A binder at this site had to cover aromatic and aliphatic side chains while accommodating the lysine, arginine and glutamate residues scattered among them. The target was a DUF1016 N-terminal domain-containing protein from Bacteroidota, and the site was largely helical, with a short loop. The starting design was a 75-residue minibinder with three helices. All structures and binding effects described here were computed, and none was measured.

Target sequence: MNNLIKTDKEYQQWLVELKQRIRQSQIKAALRVNTELLELYWSIGSDIVRKQSISNWGDSVIEQLSADLRIAFPEMKGFSARNLWYMKKWFLFYSGDEIKLHQVGAEFRQQKLPQVVAEIPWRHHTEIITKCKSVDEALFYLRKTKQEGWSRAILIRFIEFVRIKKMSLPNIR

Starting binder sequence: SNAYEERLAAVEQGVRFLQKAEELAAAKTKESLEQFLKLKKEYAEFLKKHFPDMTEENAETLQNTMDDFEAQFNQ

A model of the two together, with the target as the first chain:
């Protein structure tokens, strides 16, 4: 019977602090995992583009790579052909604007993700690059998502609200 | 201009409604359901006032988003 401990003030204060410590540790671990995943995905997208440019493999390389990676790493998720195409698209999306590429791409090459990118899950990134036409638009949504802590569902709805109001997004520099 | 700022404020307010609704649905308490149902009414009034020109498809999506969050209370 531990009801007396449960009502003890010192125990309750320690429990509150411990819960906060555990929660903070889980957040840090999730951010590290997210950062490593994004760095891997960027490198894969970059490699696909480079290899396609210097080889005769064409578009079929993505299907072959998907099959081989899923065999080699059966416990890992994310190696579907569709997701590999997103990695390529993600790399190309930020490669089409040399000014923005120098800022974002240089940080990826240095293995140092911008904080706004590192805190955003992969599925948010795929939504943003699919729905946005420019890097400026994408960066606006990335910054807002980080600021507001939006889920993927909320991000999608924000983009729809902006479209309904026919707004040009402000340039946040 | 002031027209742009008013449109942005409406968009941000719409998202604040949805974000609060999502939080209430995740909490899954009797108190959060009561607050959610009140918020749902306010959101419907908000959409009617600030987004009157939306397409039929967009209107259905935005107006039914609260129903999707409401369904989470039953999960």
């Amino acid at each position: 019977m531990n009801n007396l401990i449960k009502t003890d003030k010192e125990y309750q204060q320690w429990l509150v602090e411990l819960k906060q410590r555990i929660r903070q540790s889980q957040i840090k671990a999730a951010l590290r995992v997210n950062t490593e995943l994004l760095e891997l995905y960027w490198s894969i997208g970059s490699d696909i583009v480079r290899k396609q440019s210097i080889s005769n493999w064409g578009d079929s390389v993505i299907e072959q790579l998907s099959a081989d990676l899923r065999i080699a790493f059966p416990e890992m998720k994310g190696f579907s052909a569709r997701n590999l195409w997103y990695m390529k698209k993600w790399f190309l999306f930020y490669s089409g604007d040399e000014i923005k590429l120098h800022q974002v791409g240089a940080e990826f090459r240095q293995q140092k993700l911008p904080q706004v990118v590192a805190e955003i899950p992969w599925r948010h990134h795929t939504e943003i690059i699919t729905k946005c036409k420019s890097v400026d638009e994408a960066l606006f949504y990335l910054r807002k998502t980080k600021q507001e802590g939006w889920s993927r569902a909320i991000l999608i709805r924000f983009i729809e609200f902006v479209r309904i109001k026919k707004m040009s997004l402000p340039n946040i520099r | 201009s002031n027209a742009y700022e008013e449109r942005l404020a409406a968009v941000e307010q719409g998202v604040r409604f949805l974000q609060k609704a999502e939080e209430l649905a995740a909490a899954k308490t009797k108190e959060s359901l009561e607050q959610f149902l009140k918020l749902k009414k306010e959101y419907a009034e908000f959409l009617k006032k600030h987004f009157p020109d939306m397409t039929e498809e967009n209107a259905e999506t935005l107006q039914n988003t609260m129903d999707d969050f409401e369904a989470q209370f039953n999960q």

Each candidate was made from the current lead, initially the starting design, and compared with it. Residues belong to the binder unless assigned to the target.

## Candidate 1

The combination of R7A, V11H and T61N was predicted to impair binding severely. In helix 1, R7 had hydrogen-bonded to the backbone of target K165, and V11 had nestled among target F158, F161, V162, K165 and M167. T61, in helix 3, had only grazed the target. The candidate could not be placed reliably, so its contacts were unknown. A polar imidazole may have suited the greasy surroundings of position 11 poorly, but that mutation was not isolated. The starting design remained the lead.

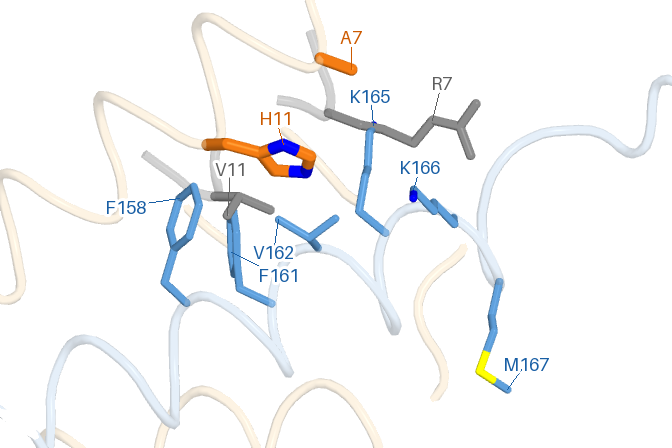
V11H and R7A near target F158, F161, V162, K165 and M167, with old side chains in gray, new ones in orange and target residues in blue. In every panel, a dashed line is a polar contact in that particular model; the text counts only contacts that most of the models share.

## Candidate 2

With R7A and L62F, predicted binding was stronger. A7 gave up the arginine's hydrogen bond but still lay against target K165 and M167. In helix 3, F62 kept the leucine's contacts with target F161 and I164 and also reached target E160. Elsewhere, Q19 met target W150, while L18 lost target F161. The broader ring may have helped, although neither mutation could be credited alone. Both were carried forward.

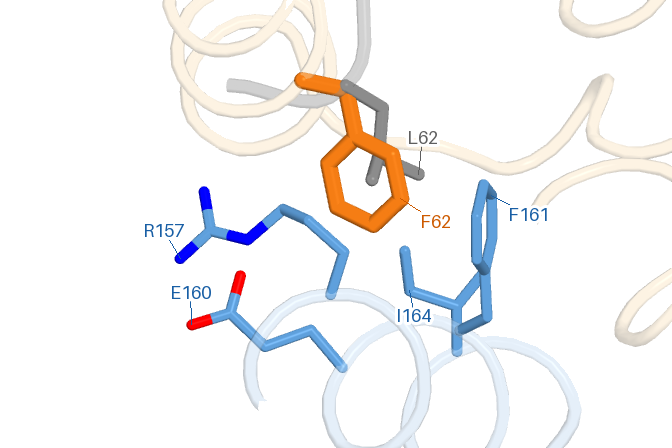
L62F beside target R157, E160, F161 and I164.

## Candidate 3

Y4E, A7R and H50R together left predicted binding essentially unchanged. Near the start of helix 1, E4 lost the tyrosine's packing on target M167 and N171 and its hydrogen bond to the latter's backbone. R7 touched the same target residues as the alanine. In helix 2, R50 preserved a hydrogen bond to target K165, made through the binder's backbone and thus available to either residue. The lead was retained.

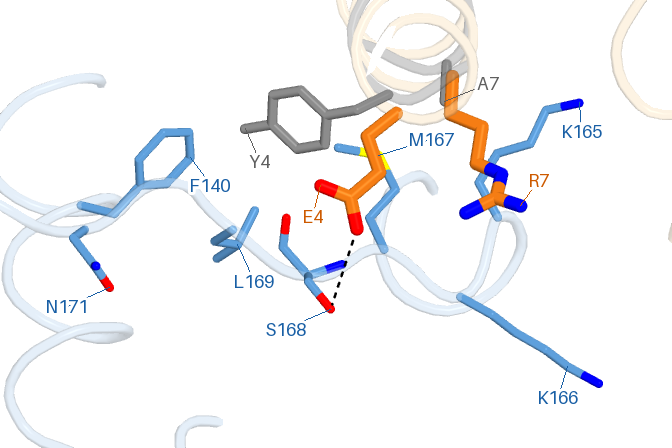
Y4E and A7R near target K165, M167, S168 and N171.

## Candidate 4

V11P was expected to enhance affinity. Like valine, proline contacted target F158, F161, V162 and K165, but the contacts around it shifted. L8 gained target F140, E12 gained target F158 and V15 gained target I154, while Y4, A7 and Q19 each lost a packing contact. Proline usually disturbs helices because it lacks a backbone amide hydrogen. Here it kept the position nonpolar and may have reseated helix 1 favorably. This candidate became the current lead.

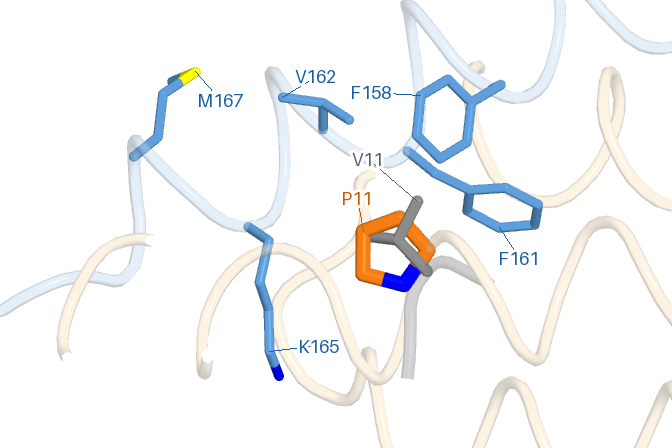
V11P among target F158, F161, V162, K165 and M167.

## Candidate 5

The V15Y candidate was predicted to bind more weakly. V15, in helix 1, had fitted against target W150, I154, F158 and F161. Tyrosine added packing and a hydrogen bond with target E148 but lost target I154 and F161. Target I154 also left F69 and instead met Q19 and E22. The large ring probably disturbed a snug nonpolar fit that the new hydrogen bond could not replace. Valine was kept.

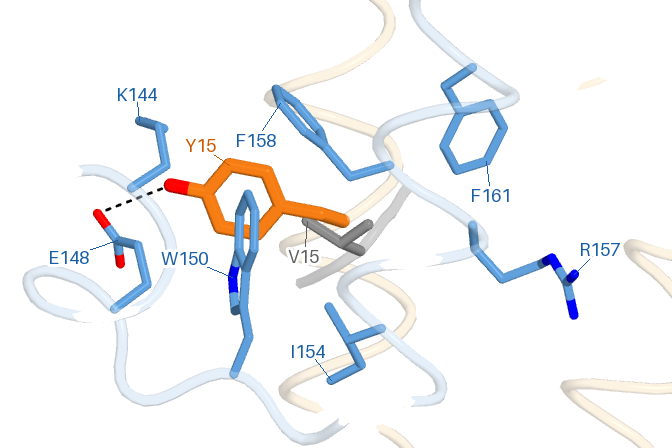
V15Y near target E148, W150, I154, F158 and F161.

## Candidate 6

No appreciable change in affinity was predicted for N58Q, A59G and F62L, all in helix 3. Q58 lay against target I164 as asparagine had, and position 59 had no lasting target contact in either form. L62 held on to target F161 but lost target R157, E160 and I164, suggesting that the ring's wider reach was dispensable in this combination. None of the mutations was adopted.

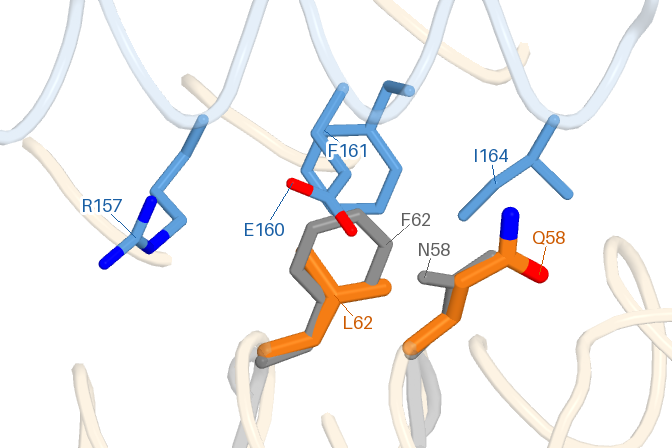
F62L and N58Q beside target R157, E160, F161 and I164.

## Candidate 7

Q19T was neutral for predicted binding. This helix 1 glutamine had hydrogen-bonded to the backbone of target E148, whereas the shorter, branched threonine packed against target I154. A polar contact appeared to have been traded for a nonpolar one of similar value. Q19 stayed in the lead.

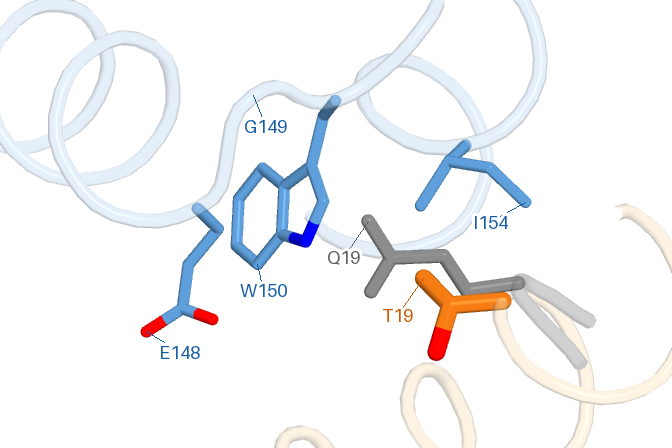
Q19T near target E148, G149, W150 and I154.

## Candidate 8

G14A, E34K and D53E were together predicted to improve binding. In helix 1, G14 had scarcely reached target F161, and the added methyl group now rested on it. Alanine also generally favors helices more than glycine does. Position 34, in helix 2, remained out of contact.

In the loop after helix 2, D53 had made no persistent contact. Glutamate, one methylene longer, packed against target I164, K165 and S168, forming a salt bridge with the lysine and a hydrogen bond with the serine. Both new sets of contacts were plausible sources of the gain, but their contributions were not separated. All three mutations entered the lead.

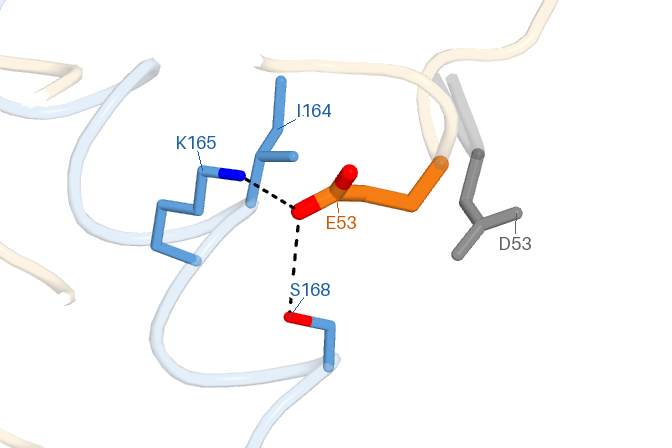
D53E beside target I164, K165 and S168.

## Candidate 9

With N2T and N58Q, predicted affinity stayed about level. Position 2, in the N-terminal loop, did not engage the target before or after. The longer Q58 packed on target I164, which N58 only brushed in this lead, while E53 lost its packing on target K165. These small shifts brought no evident net benefit, and the lead stood.

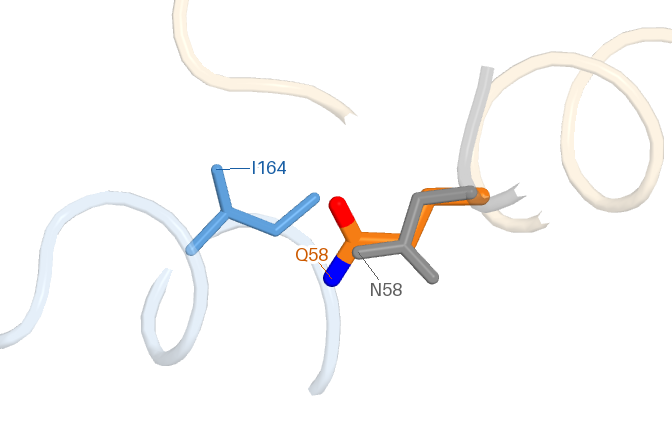
N58Q beside target I164.

## Candidate 10

The candidate carrying L8Y, L33K and E56K was predicted to bind about as tightly as the current lead. Y8, in helix 1, retained the leucine's contacts with target F140 and V162 and added packing and a hydrogen bond with target K166. Positions 33 and 56, in helices 2 and 3, formed no stable target contacts with either residue. The mutations were not kept.

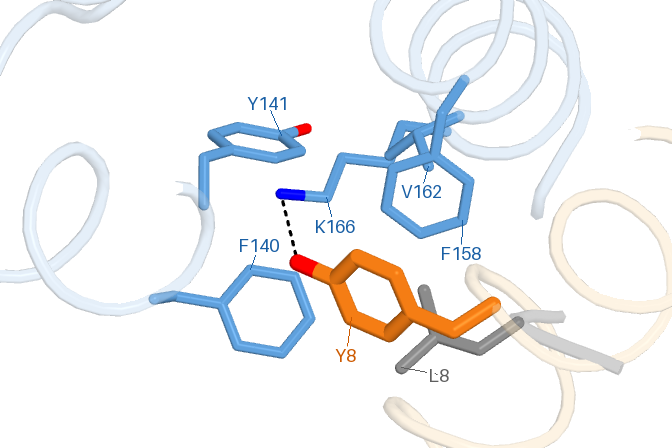
L8Y near target F140, Y141, F158, V162 and K166.

## Candidate 11

Q35E had little effect on predicted binding. Neither the amide nor the carboxylate at this helix 2 position engaged the target, so the added charge had no apparent partner there. The lead was unchanged.

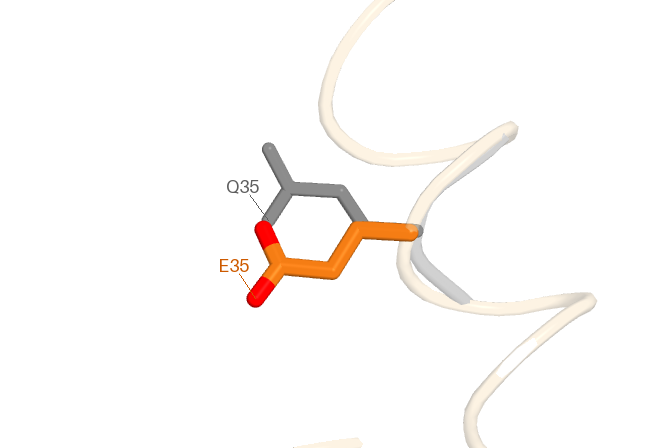
Q35E, with no target residue close enough to be drawn.

## Candidate 12

Pairing L8Y with K30P was expected neither to enhance nor to reduce affinity. Y8 again hydrogen-bonded to target K166 while covering target F140 and V162. Position 30, in helix 2, stayed clear of the interface. Elsewhere, V15 gained packing on target R157 and E53 lost packing on target K165. Neither mutation was carried forward.

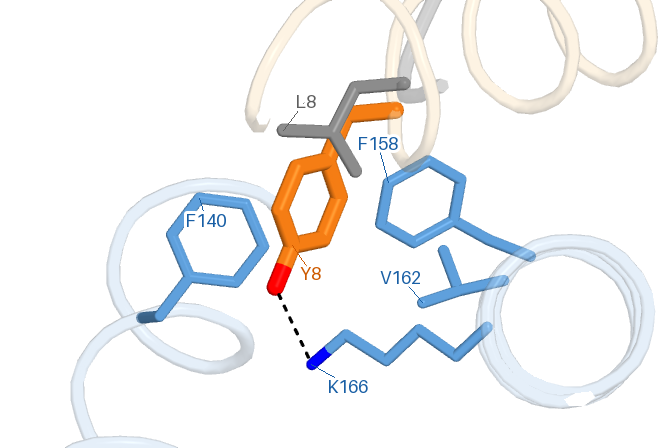
L8Y beside target F140, F158, V162 and K166.

## Candidate 13

After M54A, predicted binding was much the same. Shortening this loop residue removed its contact with target I164. That isoleucine was also covered by F51, E53 and F62 in the lead, which may have made the methionine redundant. M54 was retained.

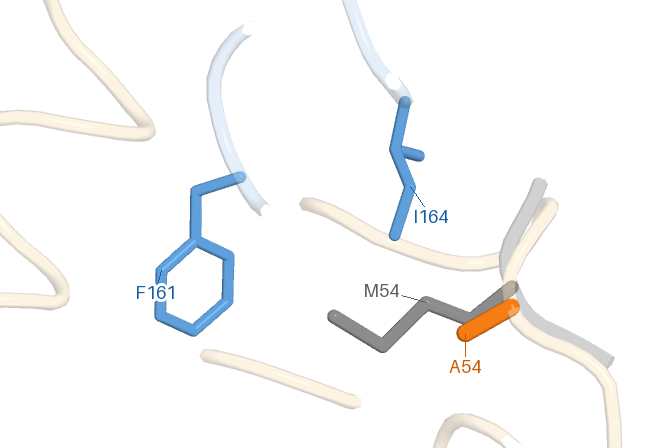
M54A near target F161 and I164.

## Candidate 14

L8Y alone produced no clear change in predicted affinity. Tyrosine once more kept target F140 and V162 and reached target K166, so the accompanying mutations in candidates 10 and 12 had probably not masked a benefit. A hydrogen bond to a flexible lysine may gain little over the bonds both partners make with water. Leucine remained in the lead.

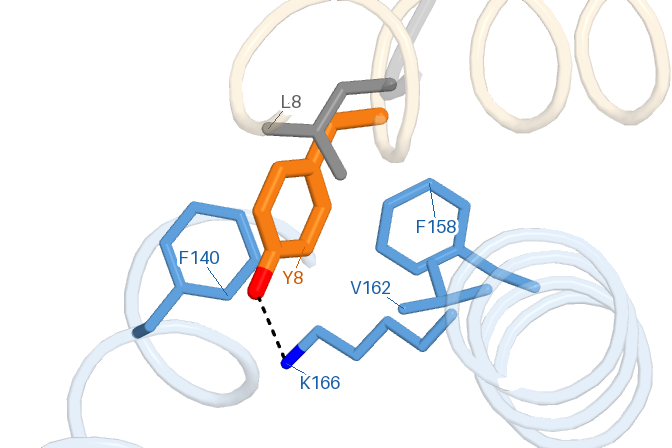
L8Y near target F140, F158, V162 and K166.

## Candidate 15

Predicted binding was indifferent to E45A. This helix 2 position lacked a steady target contact as either glutamate or alanine, so removing the charge cost no direct interaction. The lead carried on unaltered.

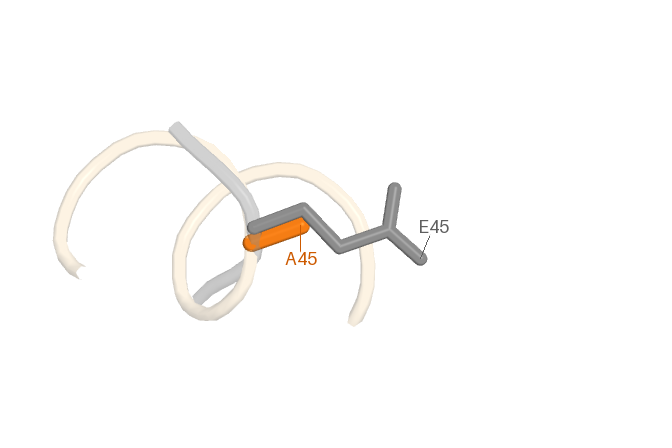
E45A, with no target residue near enough to be shown.

## Candidate 16

Combining E6R, P11I and F62L gave predicted binding comparable to that of the lead. Position 6, in helix 1, stayed off the target, and L62 retained only target F161. I11 contacted the same target residues as proline, but Y4 gained target M167 and N171, and A7 gained target K165. Meanwhile, L8 lost target F140 and V162, and E12 lost target F158. This partly reversed the shifts seen with V11P, so those shifts alone did not explain that earlier gain. Isoleucine appeared acceptable in this combination, but the lead was kept.

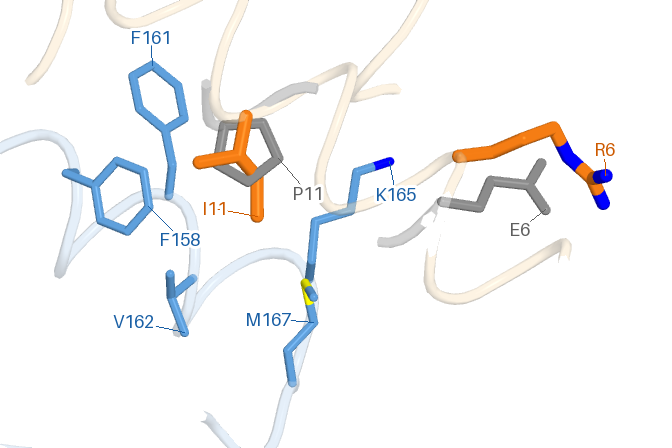
P11I and E6R, with target F158, F161, V162, K165 and M167.

## Candidate 17

On its own, F62L was predicted to leave affinity roughly where it was. Leucine again gave up target R157, E160 and I164 while keeping target F161. Nonpolar contact with that phenylalanine seemed sufficient in this lead, which cautioned against attributing the gain in candidate 2 to the aromatic ring alone. F62 was retained.

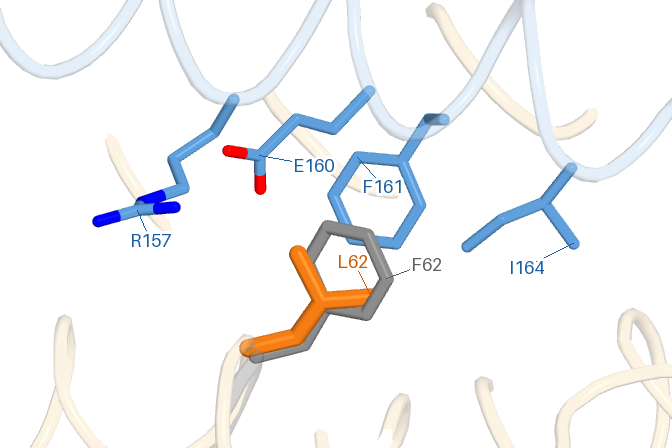
F62L beside target R157, E160, F161 and I164.

## Candidate 18

Y4E with E6R made no notable difference to predicted binding. E4 barely reached target L169, against which the tyrosine had packed, and position 6 again made no sustained contact. As in candidate 3, the start of helix 1 seemed to contribute little. Neither mutation was adopted.

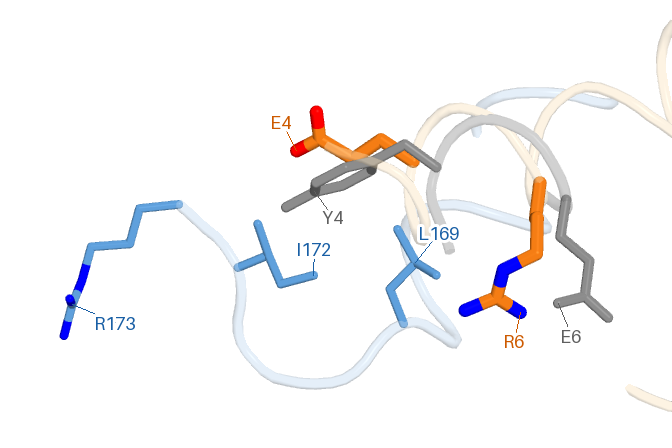
Y4E and E6R near target L169, I172 and R173.

## The final design and the target's preferences

The best design overall was candidate 8, which carried R7A, V11P, G14A, E34K, D53E and L62F. It was predicted to bind far more tightly than the starting design, and its interface was modelled with confidence.

Final binder sequence: SNAYEEALAAPEQAVRFLQKAEELAAAKTKESLKQFLKLKKEYAEFLKKHFPEMTEENAETFQNTMDDFEAQFNQ

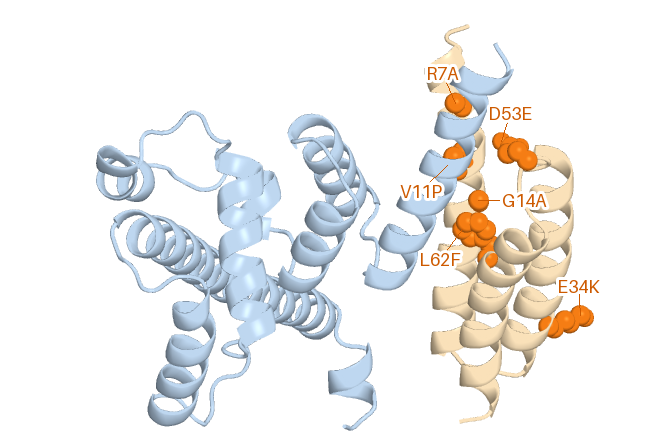
The final complex, with the target in pale blue, the binder in pale orange and side chains that differ from the start as orange spheres.

The predictions favored close nonpolar coverage of target F161, supplied by P11, A14, V15, Y43, L47, F51 and F62, with helix 1 extending over target W150, I154, F158 and V162. Position 11 suited a nonpolar residue, with proline preferred to valine and isoleucine tolerated alongside other mutations. Position 15 suited compact valine. Either leucine or phenylalanine served at 62, and either leucine or tyrosine at 8.

Around this core, the predictions favored the set of mutations that placed alanine at 14 and a glutamate at 53 long enough to reach target K165 and S168. Other polar links joined E12 to target K144, E22 to target S151 and T65 to target R157, although these positions were never varied.

The predictions argued against bulky tyrosine at 15 and, less directly, histidine at 11. They showed little benefit from an extra peripheral hydrogen bond or from charge changes made only away from the interface.